Fitting a helical minibinder to a LytTR-type domain

A surface made of strands and loops poses a mixed chemical problem for a helix. Nonpolar side chains need covering, while the charged groups and exposed backbone among them need polar partners if they are to give up their water. Here that surface belonged to an HTH LytTR-type domain-containing protein from Paucilactobacillus, and the helix to a 71-residue minibinder. All structures were computed, so every effect on binding is a prediction and not a measurement.

Target sequence: MKVNFHQDKSLLDNEMVVEVSANQLSQPVIDLIKTLSNDNYSSKVLPITIDDKTKMIQFKDIIAIEVLKTDLTIVTNSQIFEVKGQLKNMLSKLPIESFAQVSKSAIINLDHLQSIEAGFSGNMVAILSHQVKMGISRKYLSDLKLKLRM

Starting binder: PDFRALLEEAEARGKPDAAITEETLRGGSDEQLRRFAEVIRRAMRRNPAMAVRFMAVLSSVRWVLSQKAAQ

Here is the predicted structure of the unmutated complex.
């Protein structure tokens, strides 16, 4: 299989065109087209800059994001990334249907949410993949419940 | 509880999140837990391959501390 890149400046900044050429519409070609059609590939990753390098983190791998002042911590299935930034700007780069802010300092991925549990005094905690816990502030709890249709 | 010793043993076994439970953490004082949080952060930087497992423990420490403050 040959793969080529061709820059086409007539496309919008968020557009790409993929042409698949083959002798016949075989099952491998159908599977490739399904994969490409289901993947908005450029919109399924979060780009971050670490040590002047750009890394692409798949949204599905992100469990939670925390901030302390300007230090963001991105917790994924396999590793932790630390970058400078603001939680507000990070939230704007994430799919609104999959991610929710749960406190001043934390965003969670709803696809990694396993349960919400009550603590002492009625405080709530989100239990995420790998048993990562994020406290849920009362201010954010009502919006979270709406997203979860609770 | 000697949290530093528990973390060292758990790191050696490769399962820090399984070895250090929320119930064990509740047995520590606030000061012990705050110091433990710093120990965990250093362990995460030292051993990136286990960082997610250490984050699970750290998040439990933070949750336990927050529950003690709410009492």
């Amino acid at each position: 299989m040959k793969v080529n890149f061709h820059q086409d400046k007539s496309l919008l900044d968020n557009e790409m065109v993929v042409e698949v050429s083959a002798n016949q519409l075989s099952q491998p070609v159908i599977d490739l087209i399904k994969t490409l059609s289901n993947d908005n590939y450029s919109s399924k990753v979060l780009p971050i800059t670490i040590d002047d390098k750009t890394k692409m983190i798949q949204f599905k791998d992100i469990i939670a994001i925390e901030v302390l002042k300007t230090d963001l911590t991105i917790v994924t299935n396999s590793q932790i990334f630390e970058v400078k930034g603001q939680l507000k700007n990070m939230l704007s780069k994430l799919p609104i249907e999959s991610f929710a802010q749960v406190s001043k300092s934390a965003i969670i991925n709803l696809d990694h949410l396993q349960s919400i549990e009550a603590g002492f005094s009625g405080n709530m905690v989100a239990i995420l993949s790998h048993q990562v816990k994020m406290g849920i502030s009362r201010k954010y709890l009502s919006d979270l419940k709406l997203k979860l249709r609770m | 509880p000697d949290f530093r010793a528990l973390l060292e043993e758990a790191e050696a076994r490769g399962k820090p999140d399984a070895a250090i439970t929320e119930e064990t953490l509740r047995g520590g004082s606030d000061e012990q837990l705050r110091r433990f949080a710093e120990v965990i952060r250093r362990a995460m930087r030292r051993n990136p391959a286990m960082a997610v497992r250490f984050m699970a423990v750290l998040s439990s420490v933070r949750w336990v501390l927050s529950q003690k403050a709410a009492q």

The starting design met the target with its fourth helix. At one end, binder Ala51 and Met55 lay against target Ile80, with Met55 also reaching Val75, while binder Val52 rested on target Ser78, Gln79 and His130. In the middle, binder Ser59 and Ser60 hydrogen-bonded to target Lys133, and binder Arg62 formed a salt bridge with target Glu66. Farther along, binder Trp63, Gln67 and Gln71 met the target stretch from Gly119 to Val125.

The first step was Q67L, and the variant's predicted affinity sank far below that of the starting design. Binder Gln67 had touched target Gly119 and hydrogen-bonded to the backbone of Phe120. Leucine lay against Phe120, but its side chain could offer no hydrogen bond. Binder Trp63 also lost touch with target Asn123 and Met124, and binder Gln71 with Phe120, although binder Met44 gained a contact with target Ile80. A polar group at position 67 seemed to help seat this end of the helix. The mutation was dropped.

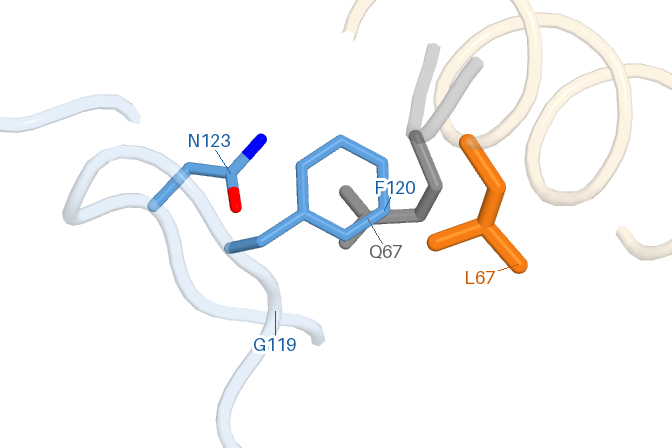
Q67L is shown near target Gly119, Phe120 and Asn123, with the old side chain in gray, the new one in orange and target residues in blue. Throughout, dashed lines are the polar contacts of just the one model drawn; some don't hold up in repeat predictions, and the text doesn't count them.

Next, A56S was compared with the starting design, and the computed outcome was strongly negative for binding. Binder Ala56, on the fourth helix, had only grazed target His130, Gln131 and Val132. The serine variant could not be placed reliably on the target, so its contacts were unknown. One possible reason was that a hydroxyl near nonpolar Val132 would shed water without finding a partner. Alanine stayed.

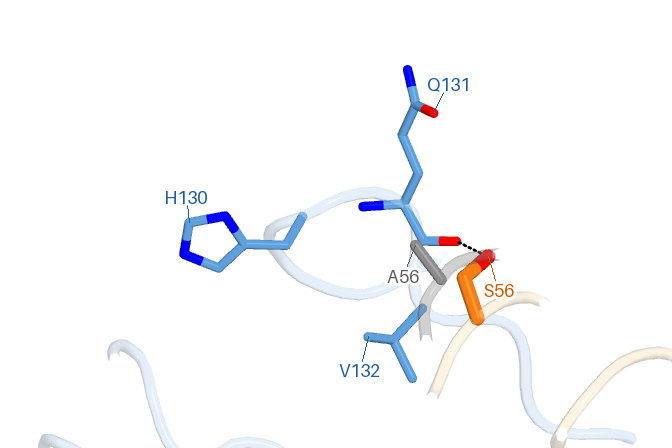
A56S is shown beside target His130, Gln131 and Val132.

With A51L in place, predicted binding fell steeply. The methyl group of binder Ala51 had rested on target Ile80, and leucine might seem a natural way to extend that nonpolar contact. The variant, however, gave no trustworthy arrangement of the complex, perhaps because there was too little room for it. The starting design remained the current lead.

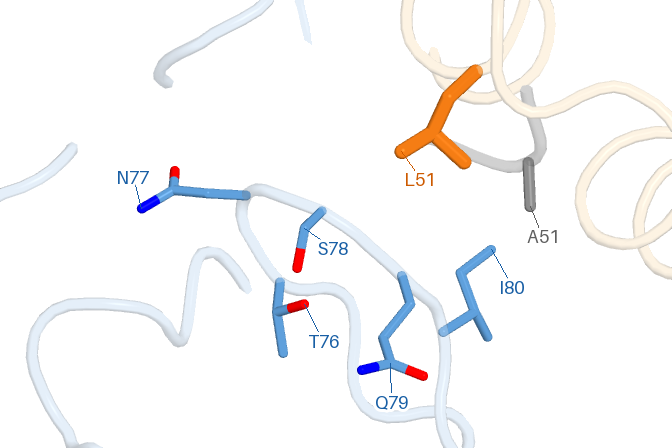
A51L is shown with the target segment from Thr76 to Ile80.

Swapping in D17N produced a binder predicted to be stronger. Binder Asp17, in a loop, had made no lasting contact with the target, whereas asparagine hydrogen-bonded to the backbone of target His130. Along the fourth helix, Ala56 now packed against target Val132, Trp63 reached target Gly135, and the backbone of Gln67 bonded to target Ser121, while Ala51 eased away from target Ile80. Asparagine keeps the shape of aspartate but removes its charge and adds a hydrogen-bond donor, so a neutral amide may simply have sat more comfortably here. This design became the current lead.

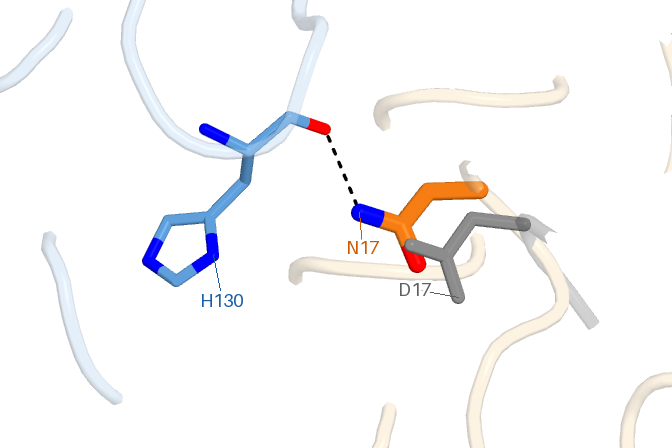
D17N is shown next to target His130.

Given Q67E, binding to the target was expected to stay about level with the current lead. Binder Gln67 had lain along target Gly119, Phe120 and Ser121, hydrogen-bonding with Ser121. Glutamate kept the Gly119 contact and bonded to the backbone of Phe120 and Ser121, as well as to the serine side chain. Unlike leucine, it could apparently satisfy this loop. Binder Asn17 lost its bond to target His130, and binder Trp63 its contact with target Gly135, at no evident net cost. The lead kept glutamine.

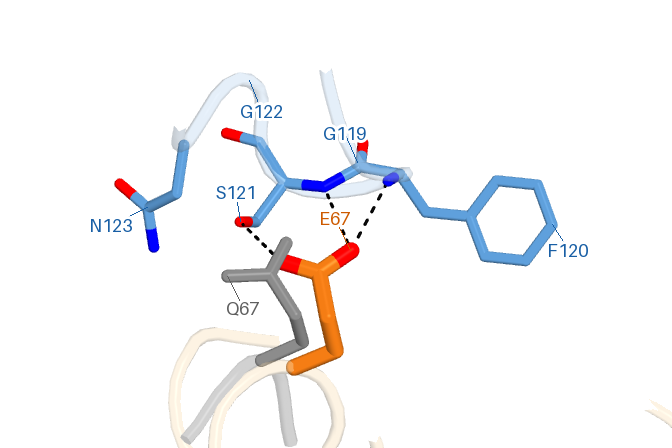
Q67E is shown against the target stretch from Gly119 to Asn123.

Variant W63L behaved in the model as a severely compromised binder. The broad indole of binder Trp63 had spread over target Gly119, Asn123, Met124, Val125 and Gly135, but leucine reached only Val125 and Lys133. Glycines leave the backbone open to a flat ring, and a smaller, branched side chain probably could not cover that surface. Hydrogen bonds from binder Ser60 to target Lys133 and from binder Gln67 to target Ser121 also disappeared. A new salt bridge from binder Glu22 to Lys133 and a contact from binder Met44 to target Ile80 did not compensate, and tryptophan was retained.

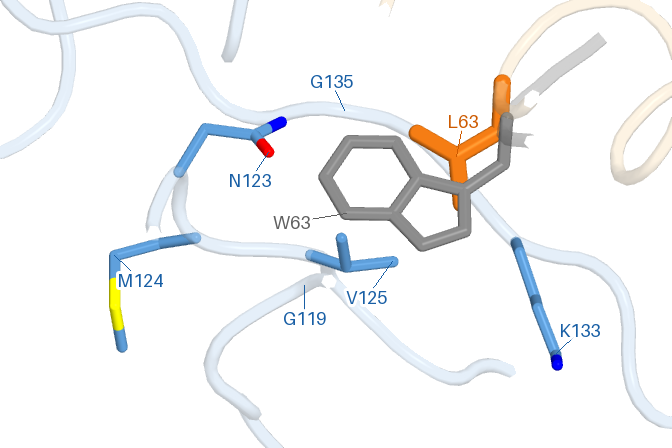
W63L is shown among target Gly119, Asn123, Met124, Val125, Lys133 and Gly135.

The A51F variant's predicted affinity fell far below that of the current lead. Binder Ala51 by now only brushed target Ile80, yet with phenylalanine the model found no dependable way to dock the binder. Taken with the leucine result, this suggested that position 51 needed to stay small, and that a light contact need not mean spare room. The mutation was discarded.

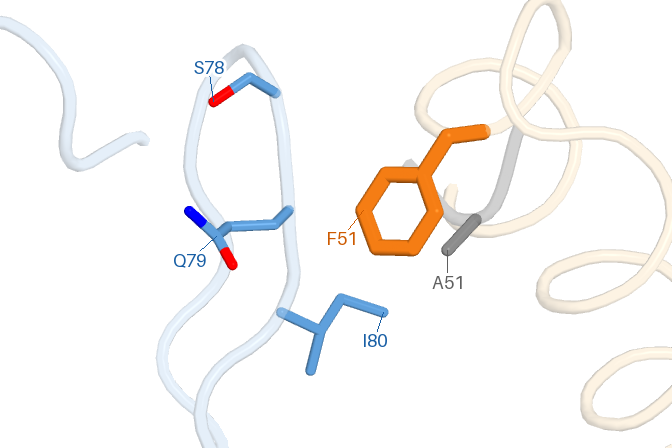
A51F is shown near target Ser78, Gln79 and Ile80.

For M55Y against the current lead, the computed outcome was positive for binding. Binder Met55 had covered target Val75 and Ile80. Tyrosine kept those contacts, extended them to target Val132 and Met134, and hydrogen-bonded to target Glu66. It plausibly suited this mixed patch because its ring could cover the nonpolar side chains while its hydroxyl met the carboxylate beside them. M55Y joined D17N in the current lead.

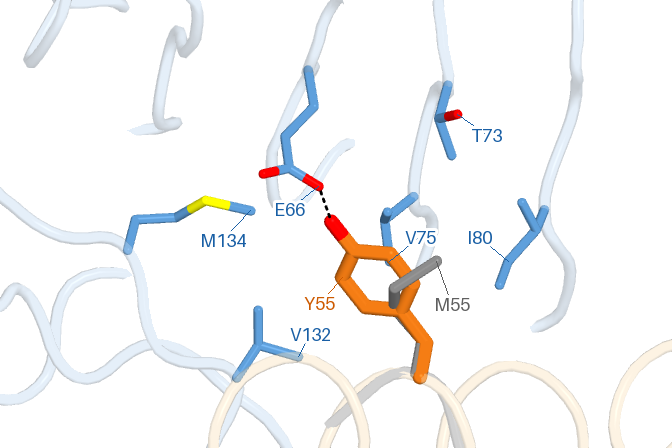
M55Y is shown with target Glu66, Thr73, Val75, Ile80, Val132 and Met134.

With R26E in place, modelled binding stayed roughly level. Arg26, on the binder's second helix, had leaned on target Phe120, and glutamate made no persistent contact. Binder Tyr55 gained packing against target Glu66, while binder Gln67 lost its contact with target Gly119 and its bond to the backbone of Ser121. Since even reversing the charge made little difference, the arginine contact appeared to be peripheral. The lead was unchanged.

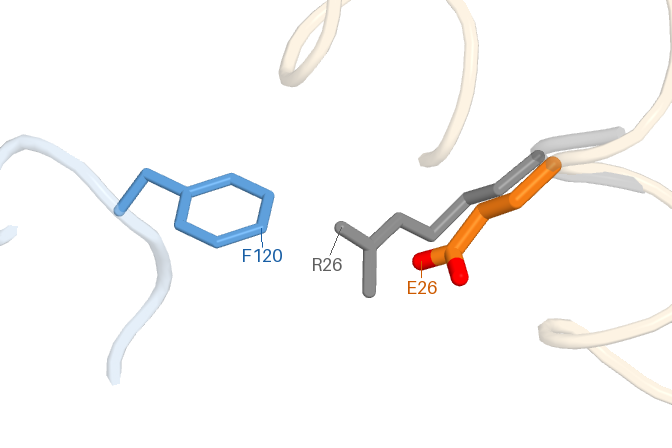
R26E is shown beside target Phe120.

Swapping in R26N left a design predicted to bind much like the current lead. Asparagine also gave up the contact with target Phe120. Binder Gln67 gained a hydrogen bond to target Asn123 while losing its packing on Phe120 and its bond to the Ser121 backbone. Positive, negative and neutral side chains had now performed alike at position 26, and arginine was carried forward.

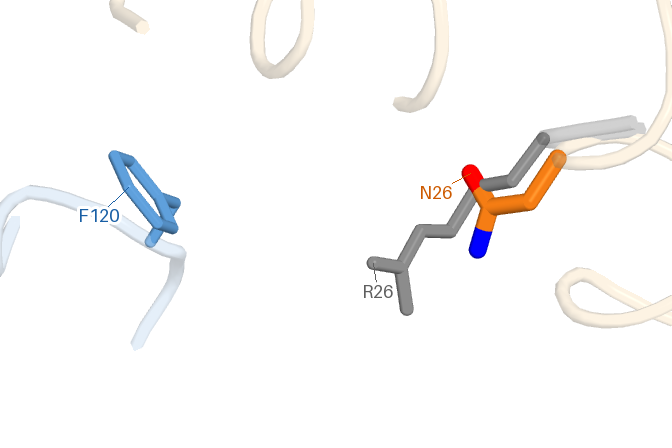
R26N is shown beside target Phe120.

Given A18I+Q67E, predicted binding to the target rose. Binder Ala18, in a loop, had made no stable contact, and isoleucine only skimmed target Gln131. At binder position 67, glutamate preserved the contact with target Gly119 and the bonds to the backbone of Phe120 and Ser121. It no longer packed against Phe120, and it bonded to the serine through its side chain where glutamine had used its backbone. The earlier flat result for Q67E pointed toward isoleucine, but this step alone could not divide the credit. Both mutations entered the current lead.

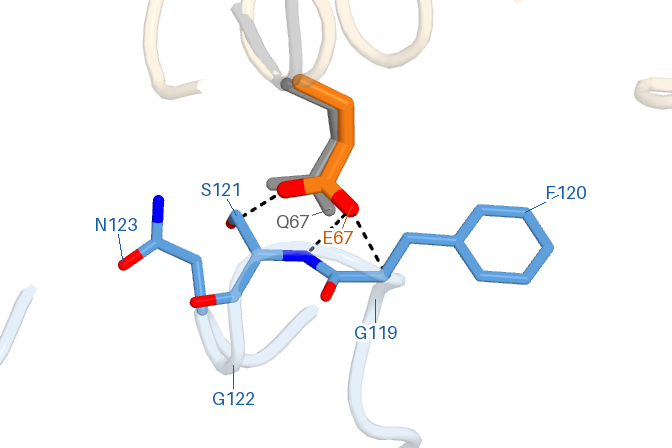
The Q67E mutation of this pair is shown with target Gly119 through Asn123.

Variant V52I+E67T behaved in the model as a much weaker binder. In the lead, binder Val52 had nestled against target Ser78, Gln79 and His130, and binder Glu67 had bonded to target Phe120 and Ser121. The variant had no reliable bound structure. Isoleucine might have crowded the first site, or threonine might have been too short to reach the second, but neither mutation was tried alone. Both were dropped.

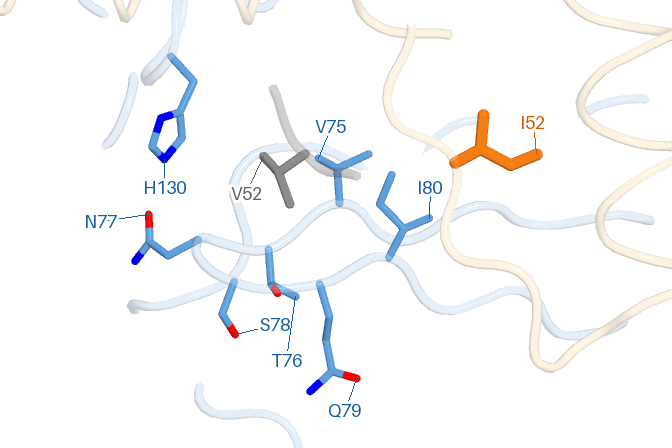
V52I is shown near target Val75 through Ile80 and His130, with the variant laid onto the earlier design's pose.

The S59N variant's affinity was predicted to sink far below that of the current lead. Binder Ser59 had both packed against target Lys133 and hydrogen-bonded to its backbone. Asparagine kept the bond but lost the packing. Neighbouring binder Ser60 also lost its bond to Lys133, and binder Val52 left target Ser78 and Gln79. New contacts from binder Glu22, Ala51 and Glu67 to target Lys133, Ile80 and Phe120, respectively, did not make up the loss. The longer side chain probably disturbed the close approach of helix to strand, and serine stayed.

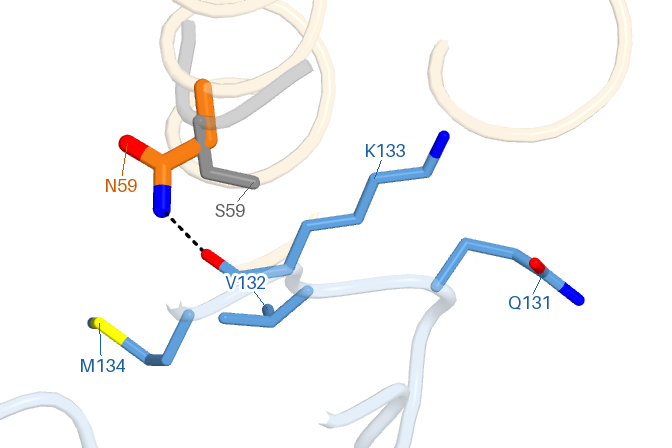
S59N is shown along the target strand from Gln131 to Met134.

For the reversion E67Q, the computed effect on binding was essentially flat. Like glutamate, glutamine touched target Gly119 and bonded to the backbone of Phe120 and Ser121, and it also packed against Phe120. Because this variant retained binder Ile18, the earlier paired gain probably owed more to A18I, although that residue's faint contact did not explain why. The current lead kept glutamate.

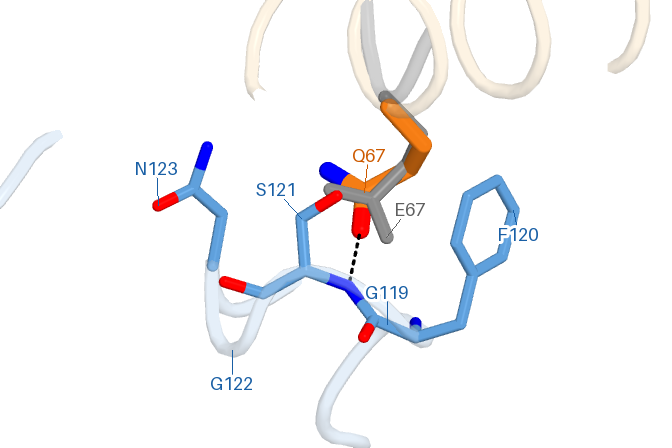
E67Q is shown against target Gly119 through Asn123.

With N17Q in place, predicted binding held about level. The longer amide gave up the hydrogen bond to the backbone of target His130 and rested on Gln131 instead. Target Lys133 gained packing from binder Glu22 and lost it from binder Trp63. The His130 bond thus looked replaceable, and the benefit of D17N may have come more from removing a negative charge. Asparagine was retained.

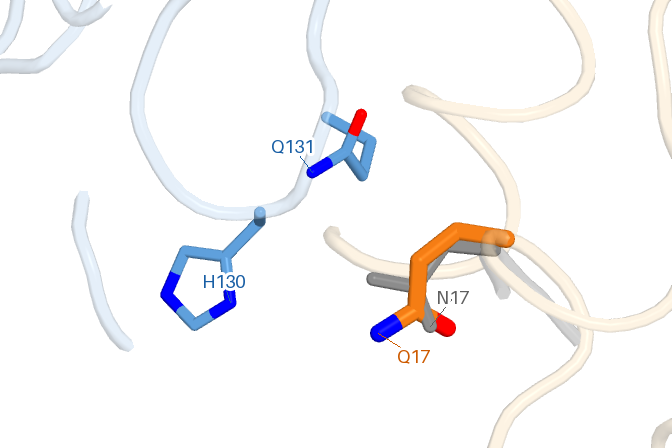
N17Q is shown near target His130 and Gln131.

Swapping in A70S gave a design expected to bind about as well as the current lead. Binder Ala70, near the end of the fourth helix, had scarcely reached target Ser121 and Asn123, and serine added a hydrogen bond to Asn123. At the edge of an interface, such a bond may merely replace one made with water. The mutation was not adopted.

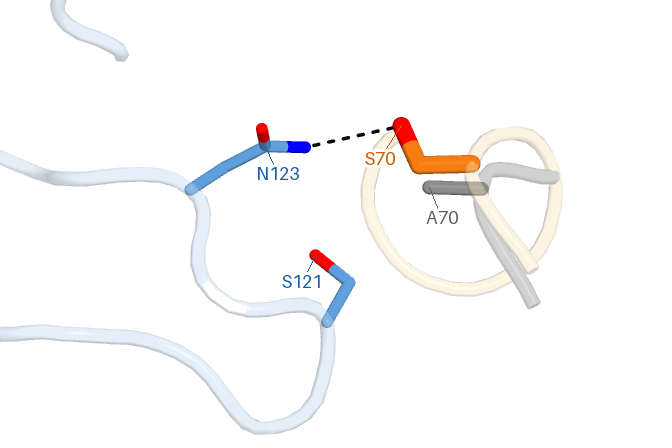
A70S is shown near target Ser121 and Asn123.

The best design overall was therefore D17N+A18I+M55Y+Q67E. It was predicted to bind far better than the starting design, and its interface was modelled with confidence.

Final binder: PDFRALLEEAEARGKPNIAITEETLRGGSDEQLRRFAEVIRRAMRRNPAMAVRFYAVLSSVRWVLSEKAAQ

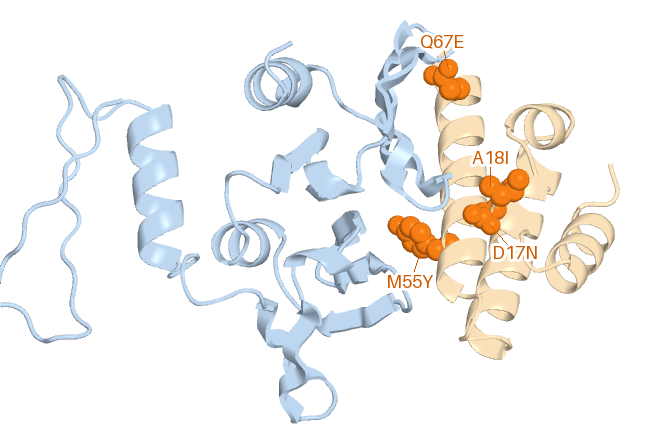
The whole final complex is shown with the target in pale blue, the binder in pale orange and the side chains that differ from the start as orange spheres.

The predictions favored a binder whose fourth helix carried the interface with aromatic rings set among small residues. Tyrosine suited position 55, covering target Val75, Ile80, Val132 and Met134 while bonding to Glu66, and tryptophan suited position 63, spanning the surface around target Gly119, Val125 and Gly135. Binder Val52, Ser60 and Arg62 supplied further contacts, though none was varied alone. Position 67 did best with glutamine or glutamate, either of which could bond to the target loop at Phe120 and Ser121. In the binder's own loop, a neutral amide at 17 and probably isoleucine at 18 helped, while positions 26 and 70 were indifferent to the changes tried. The predictions argued against adding bulk at Ala51 or Ser59, putting a hydroxyl at Ala56, shrinking Trp63 to leucine, or making position 67 nonpolar.